The starting design is a 92-residue, three-helix minibinder modelled against 6,7-dimethyl-8-ribityllumazine synthase from Chloroflexota, an enzyme of riboflavin biosynthesis. Its first helix lies across the target's helices and a neighbouring strand, with the following loop and second helix alongside. The third helix reaches both ends of the target chain. Every structure and binding outcome described here is a computational prediction, not a measurement.

Target sequence: MRLGKIIKGSRIGQDLRFAVVVAFFNEQITSKLLEGCIDGLVENGVKKDFITVVSVPGSLELGVVAKKMAGSYKYDAIICLGAVIKGETSHYDIVANWGAYSMTQAALDTGIPVILGYLTTENEEQAEARSGGSVGNKGYDAALTGIEMANLMKTLGNTER

Starting design: SFARVMNAALTIKQFFEFMQESQGGDLEAFLEFLRQLIDRVIRMADEEIARLEAEGDSEENRERIANLRQIKENLRAILEEAERLVEERRKQ

A model of the two together, with the target as the first chain:
């Protein structure tokens, strides 16, 4: 997206506060997403005391909890971590669609960044590849995005408030 | 505020990127959600443009208004690309 003057958030995490909302469903995958996310935050200067981790039952709960955390205005960004694997339910499509939509709505409703560290894959092998395997770690990438967005919003908020 | 519109627009881009990368989900439902989200953010941008115009003419306000108009064009382009994505997958 081209903006007039390019305004970018840094990856300096010092003094930033995060809520990380992680789904329990598919915990073999989501625990690795969480590990990558915490690594990404801490490696970029986020203090562990400034990270709040909240576990929710499944991906359908990510959005509503993210909205509640964002609406407290205690955090610079909310990072959601979840995995939905095709074949686990006839409702796979509904969970994938609603999860992404509800997390997006939380960001629009609150003005706080909400990051989609959310995997929807055809099988467990694909999810493993993207949670610390051959493709990378979606949780780690979400942490970097979270830091960038949090810093961007601080820059923009300081000039408007 | 300008910051809220910026966050909203970048969040729409994140949603569209998720839609492109997702191995699941109903593409028709994704597209309908994306339309609703984009319509909402375009309204937010229009409201912010009006607010900035009412504040008076300044270089900063002109720059922000130009950015908001570009954001609206970019969001419309995202919707068009999403429509093409759904159409292409219907042929499979």
């Amino acid at each position: 997206m081209r903006l007039g003057k390019i305004i970018k958030g840094s990856r300096i995490g010092q003094d930033l506060r995060f809520a990380v909302v992680v789904a329990f469903f598919n915990e073999q995958i989501t625990s690795k997403l969480l590990e990558g996310c915490i690594d990404g935050l801490v490696e970029n200067g986020v203090k562990k005391d400034f990270i709040t981790v909240v576990s929710v039952p499944g991906s359908l709960e990510l959005g509503v909890v993210a909205k509640k955390m964002a609406g407290s205005y205690k955090y610079d960004a909310i990072i959601c971590l979840g995995a939905v694997i095709k074949g686990e339910t006839s409702h796979y499509d509904i969970v994938a669609n609603w999860g992404a939509y509800s997390m997006t709505q939380a960001a629009l409703d609150t003005g706080i960044p909400v990051i989609l560290g959310y995997l929807t894959t055809e099988n467990e092998e694909q999810a493993e590849a993207r949670s610390g395997g051959s493709v990378g770690n979606k949780g780690y990438d979400a942490a970097l995005t979270g830091i960038e967005m949090a810093n961007l919003m601080k820059t923009l908020g300081n000039t408007e408030r | 505020s300008f910051a809220r519109v910026m966050n909203a627009a970048l969040t729409i881009k994140q949603f569209f990127e998720f839609m492109q990368e997702s191995q699941g989900g109903d593409l028709e439902a994704f597209l309908e959600f994306l339309r609703q989200l984009i319509d909402r953010v375009i309204r937010m941008a229009d409201e912010e443009i009006a607010r900035l115009e009412a504040e008076g003419d300044s270089e900063e306000n002109r720059e922000r208004i130009a950015n908001l108009r570009q954001i609206k064009e970019n969001l419309r382009a995202i919707l068009e690309e999403a429509e093409r994505l759904v159409e292409e997958r219907r042929k499979q």

Each variant carries several binder edits and is compared with the template, the best design up to that point. The starting design is the first template.

The first variant is F2Y+A3P+Q23P. Binder F2 and A3 rest against target L156 and hydrogen-bond to target E160 through their backbones, while loop residue Q23 pairs backbone to backbone with target T120. The score is essentially unchanged, and the template stays. Y2 and P3 still touch target L156, but their bonds to E160 go. Proline has no amide hydrogen to donate, and P23 gives up the T120 pairing while gaining a backbone bond to target Y92. These gains and losses may cancel.

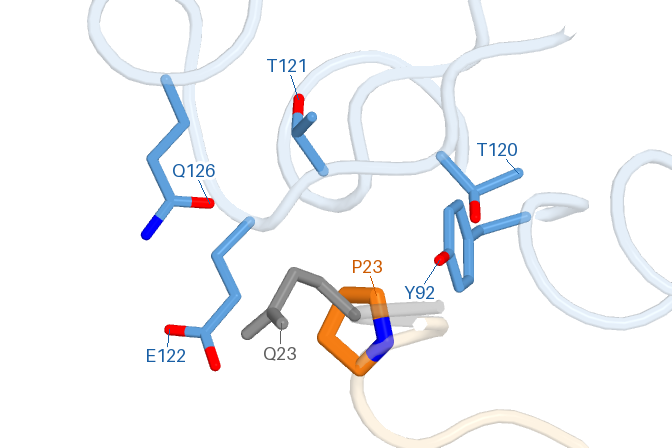
Q23P beside target Y92, T120, T121 and E122, with the old side chain in gray, the new one in orange and target residues in blue. Dashes in these pictures mark polar contacts in a single prediction; a bond that most other predictions lack is treated as absent in the text.

A3P+G25V+R64K also changes the residue beside target L156. Binder G25 makes a backbone hydrogen bond to target D93, and R64 bonds to target T159 and forms a salt bridge with E160. This variant is a better predicted binder and becomes the template. P3 sits against target L156 and G157, V25 leans on target Y92, and K64 has no lasting contact. The loop also gains backbone bonds to target K86 and Y92. Proline suits a helix's first turn, and valine may steady the loop, but no edit is isolated.

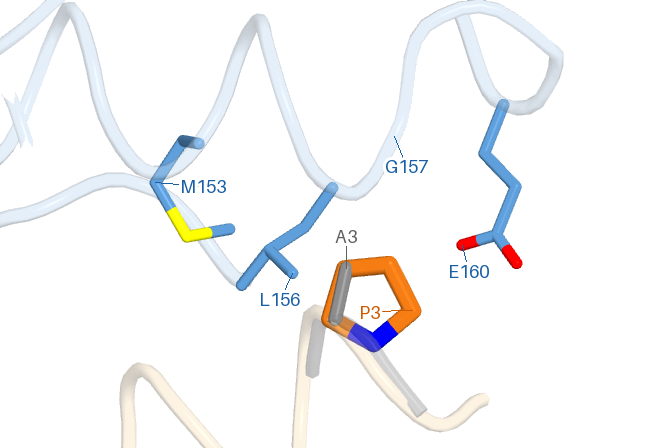
A3P with target M153, L156, G157 and E160.

In A8K+A29K+R40D, two of the old residues, A8 and R40, touch target L108. R40 also forms a salt bridge with target D109, and A29 only grazes target N97. The variant is expected to be a much weaker binder. K8 hydrogen-bonds to the backbone of target L108 and the K29 backbone bonds to target Y101, but D40 leaves the interface. A short acidic side chain can neither cover the leucine nor pair with the aspartate, which probably contributes.

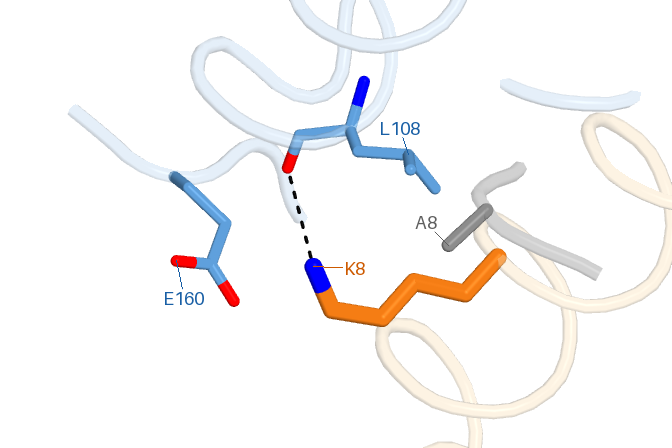
A8K with target L108 and E160.

N7E+I12V+F15R falls entirely within the first helix. Binder N7 lies against target P113 and M153, I12 brushes target T104, and F15 covers target A100 and Y101. By the score, the result is far inferior. E7 shifts toward target A107 and G111, and V12 makes no regular contact. R15 hydrogen-bonds to target T104 and the V114 backbone, while binder Q14 loses its own bond to V114. Placing two charges on this largely nonpolar surface likely costs more than the new bonds return.

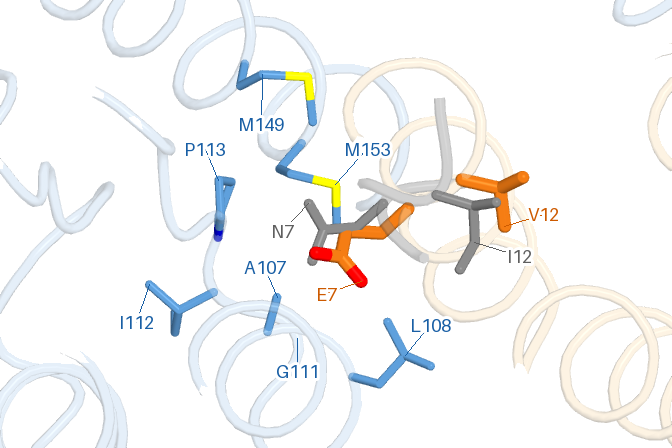
N7E and I12V with target A107, L108, G111, P113 and M153.

Next comes R4I+F30A+F33Y. Binder R4 hydrogen-bonds to the backbone of target D109 and T110, F30 touches target A96 and N97, and F33 lies over target N97, W98 and Y101. Predicted binding is about level, so the template is kept. I4 loses hold of the target and A30 only skims it, whereas Y33 reaches target T104 and hydrogen-bonds to Q105 and the Y101 backbone. The tyrosine may offset the losses, or the lost contacts may matter little.

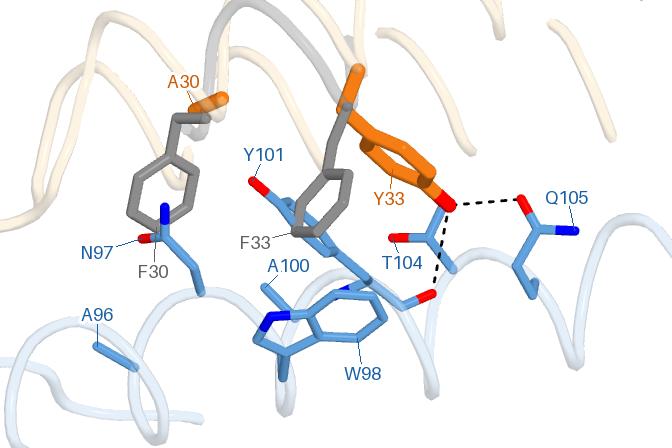
F33Y and F30A with target A96, N97, W98, Y101, T104 and Q105.

V25H+F30Q+R40H replaces the valine on target Y92, the phenylalanine on target A96 and N97, and the arginine paired with target D109. It is a poorer predicted binder. H25 moves to target T120, Q30 and H40 make only glancing contact, and the loop loses hydrogen bonds to target K86, D93 and T120. Both the disturbed loop and the missing salt bridge are plausible causes.

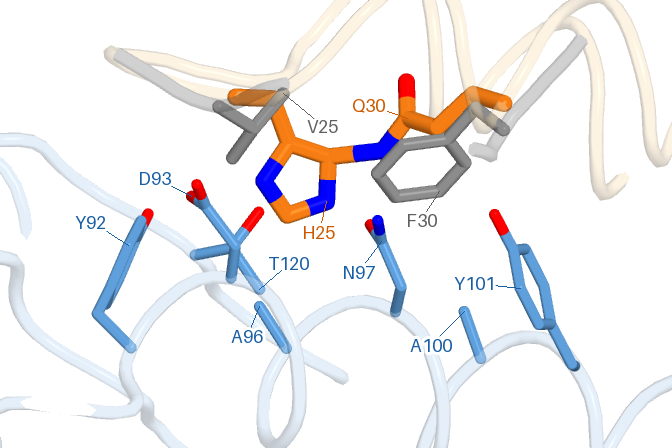
V25H and F30Q with target Y92, A96, N97, Y101 and T120.

P3D+A8T+I12F returns to the first helix, where P3 meets target L156 and G157, A8 meets target L108, and I12 lightly touches target T104. This variant is far inferior by the score. It cannot be placed reliably on the target, so there are no new contacts to interpret. An acid beside the leucine, or crowding at binder positions 8 and 12, could be responsible.

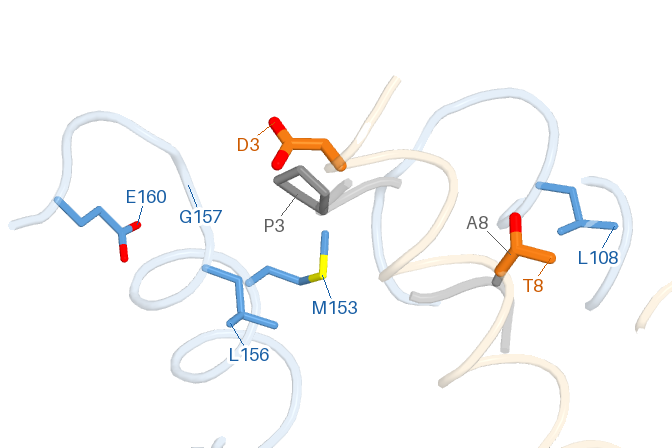
P3D and A8T with target L108, L156, G157 and E160.

In S1W+F33W+L37Q, the original S1 is at the fringe of target E160, F33 covers target N97, W98 and Y101, and L37 rests on target Y101 and T104. A much weaker binder is expected, and again the model finds no dependable placement. Glutamine may be too polar for the leucine's site, or a tryptophan too bulky, but contacts cannot settle this.

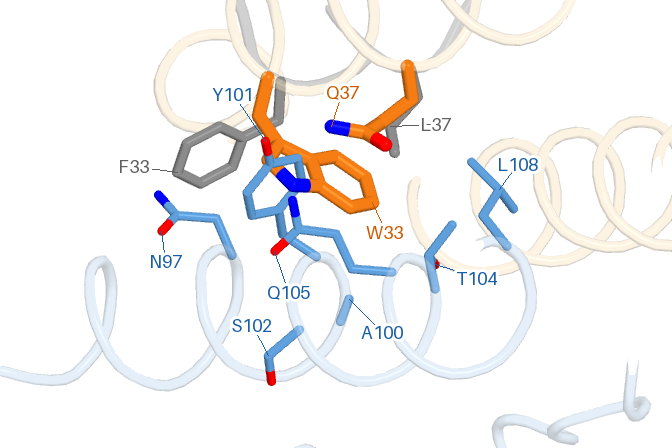
F33W and L37Q, laid onto the earlier design's pose, with target N97, Y101, T104 and L108.

F30H+F33K+R40M alters the second helix, removing both phenylalanines beside target N97 and the arginine that pairs with target D109. The result is a poorer predicted binder. H30 hydrogen-bonds to target N97 and K33 retains contact with target Y101, but M40 only brushes target Q105 and L108. Methionine offers length without charge, so the lost salt bridge is again a suspect.

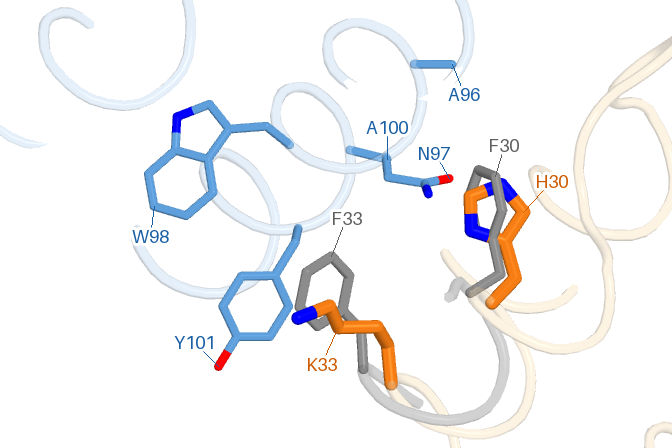
F30H and F33K with target A96, N97, W98 and Y101.

P3A+Q23P+R40W restores the original alanine beside target L156, changes the glutamine paired with the target T120 backbone, and replaces the arginine on target L108 and D109. The score marks it as far inferior. A3 keeps its contact with target L156 but not G157, and P23 loses the T120 pairing. W40 touches both of the arginine's partners without forming a salt bridge. Since Q23P appears earlier in a neutral variant, the other edits look more suspect. Every replacement of R40 accompanies a drop, though none is tested alone.

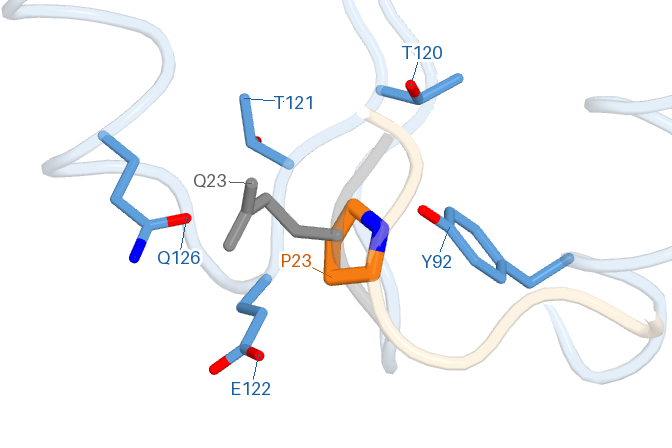
Q23P with target Y92, T120, T121 and E122.

With S22A+F33A+A66L, the residues changed are a serine hydrogen-bonded to target T120, the phenylalanine over target N97, W98 and Y101, and an alanine with no regular target contact. Expected binding hardly moves, and the template remains. A22 loses the hydrogen bond, A33 still touches target Y101, and L66 stays off the target. The backbone of binder A29 gains a bond to target N97. Apparently neither the serine hydroxyl nor the ring at position 33 is essential.

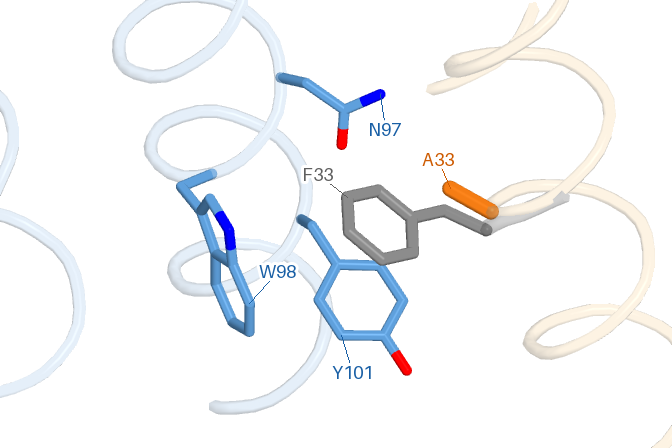
F33A with target N97, W98 and Y101.

F18W+F30A+N74D touches all three helices. Binder F18 sits among target A100, L116, Y118 and T120, F30 lies on target A96 and N97, and N74 has no consistent partner in this template. The variant is expected to be a stronger binder and takes over as the template. W18 keeps the old contacts, extends to target A96 and N97, and hydrogen-bonds to T120. The backbones of binder A29 and A30 bond to target Y101. D74 lies against target R2 and L3 and bonds to the G4 backbone. The larger indole seems to use space that F30 vacates, while the aspartate suits the nearby arginine. F30A also occurs in a neutral variant, and the credit cannot be divided.

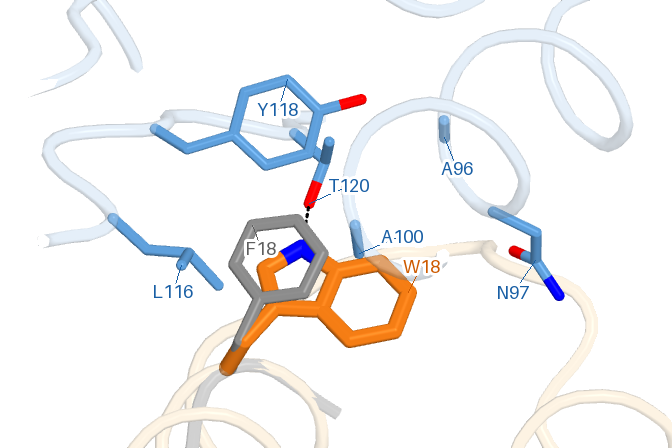
F18W with target A96, N97, A100, L116, Y118 and T120.

In the new template, A8K's position again comes up with A8I+K13F+L75A. Binder A8 touches target L108, K13 lies along target M1 and L3, and L75 also meets L3. This variant is inferior by the score. I8 stays on target L108, but F13 only grazes target L3 and A75 loses contact. Binder N7 also loses its hydrogen bond to the target I112 backbone and its contact with P113. A looser hold on the target's N-terminus may contribute, as may extra bulk nudging the first helix.

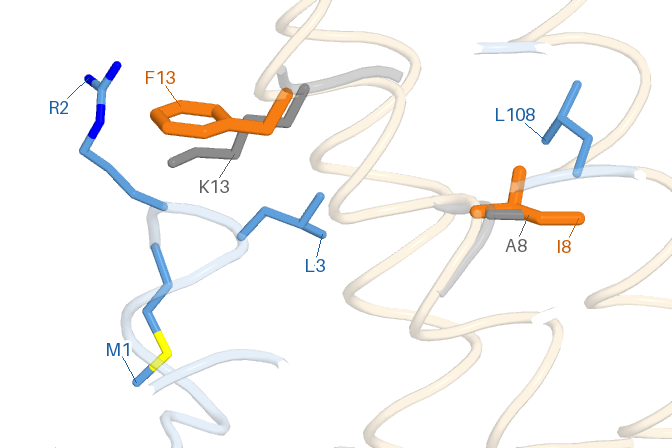
K13F and A8I with target M1, R2, L3 and L108.

P3L+A30Y+V41G changes the proline on target L156, the alanine whose backbone bonds to target Y101, and a valine at the edge of target L108. The prediction is for a weaker binder. L3 of the binder spreads over target M153, L156, G157 and E160, while G41 makes no lasting contact. Y30 hydrogen-bonds to target N97, and binder W18 loses both its N97 contact and its T120 bond. The tyrosine may compete with the tryptophan for space, and glycine tends to destabilize a helix.

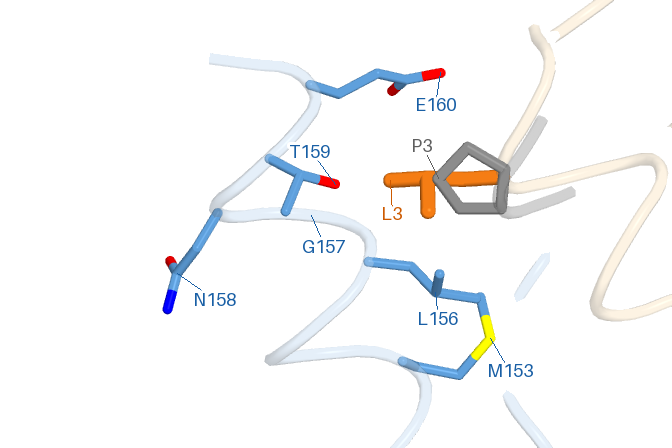
P3L with target M153, L156, G157 and E160.

A9L+L37I+I71D replaces an alanine against target L3, a leucine against target T104, and an isoleucine that skims target L3 and G4. It is on a par by the score, and the template is retained. L9 and D71 have no regular target contact, and I37 shifts to target L108. Positions 9 and 71 seem peripheral, and isoleucine preserves the nonpolar character at 37.

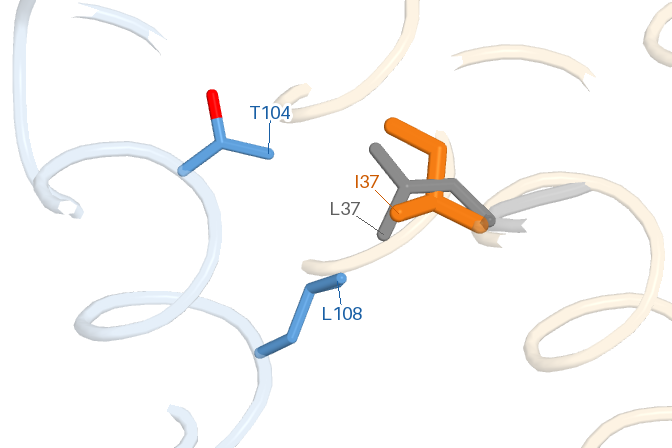
L37I with target T104 and L108.

The best design overall is the F18W+F30A+N74D variant, which also carries A3P+G25V+R64K. It is a better predicted binder than the starting design, and its interface is modelled with confidence.

Final design: SFPRVMNAALTIKQFFEWMQESQGVDLEAALEFLRQLIDRVIRMADEEIARLEAEGDSEENREKIANLRQIKEDLRAILEEAERLVEERRKQ

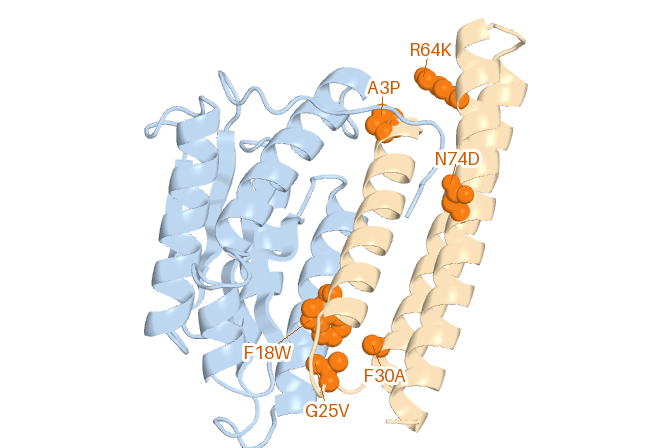
The final complex, with the target in pale blue, the binder in pale orange and side chains that differ from the start as orange spheres.

For this target, the predictions favor a first helix that combines nonpolar cover with hydrogen bonds to exposed backbone. On the binder, that means P3 against target L156, a small A8 and T11 against target L108, and F15 over target A100 and Y101. Neutral amides at binder 7 and 14 bond to the target backbone around G111 and at V114 and L116. A tryptophan at binder 18 fills the site between target A96, L116 and T120, apparently best with a small residue at binder 30.

Around this core, the favored design has V25 on target Y92, a nonpolar side chain at 37, and R40 spanning target L108 and D109. Binder K13, D74 and L75 hold the target's N-terminus. Binder positions 4, 9, 22, 33, 66 and 71 tolerate at least some change. The predictions argue against adding charge at 7 and 15, enlarging A8, putting a large polar side chain at 30, or giving up P3 or R40. Because edits always come in groups, each of these preferences is an inference.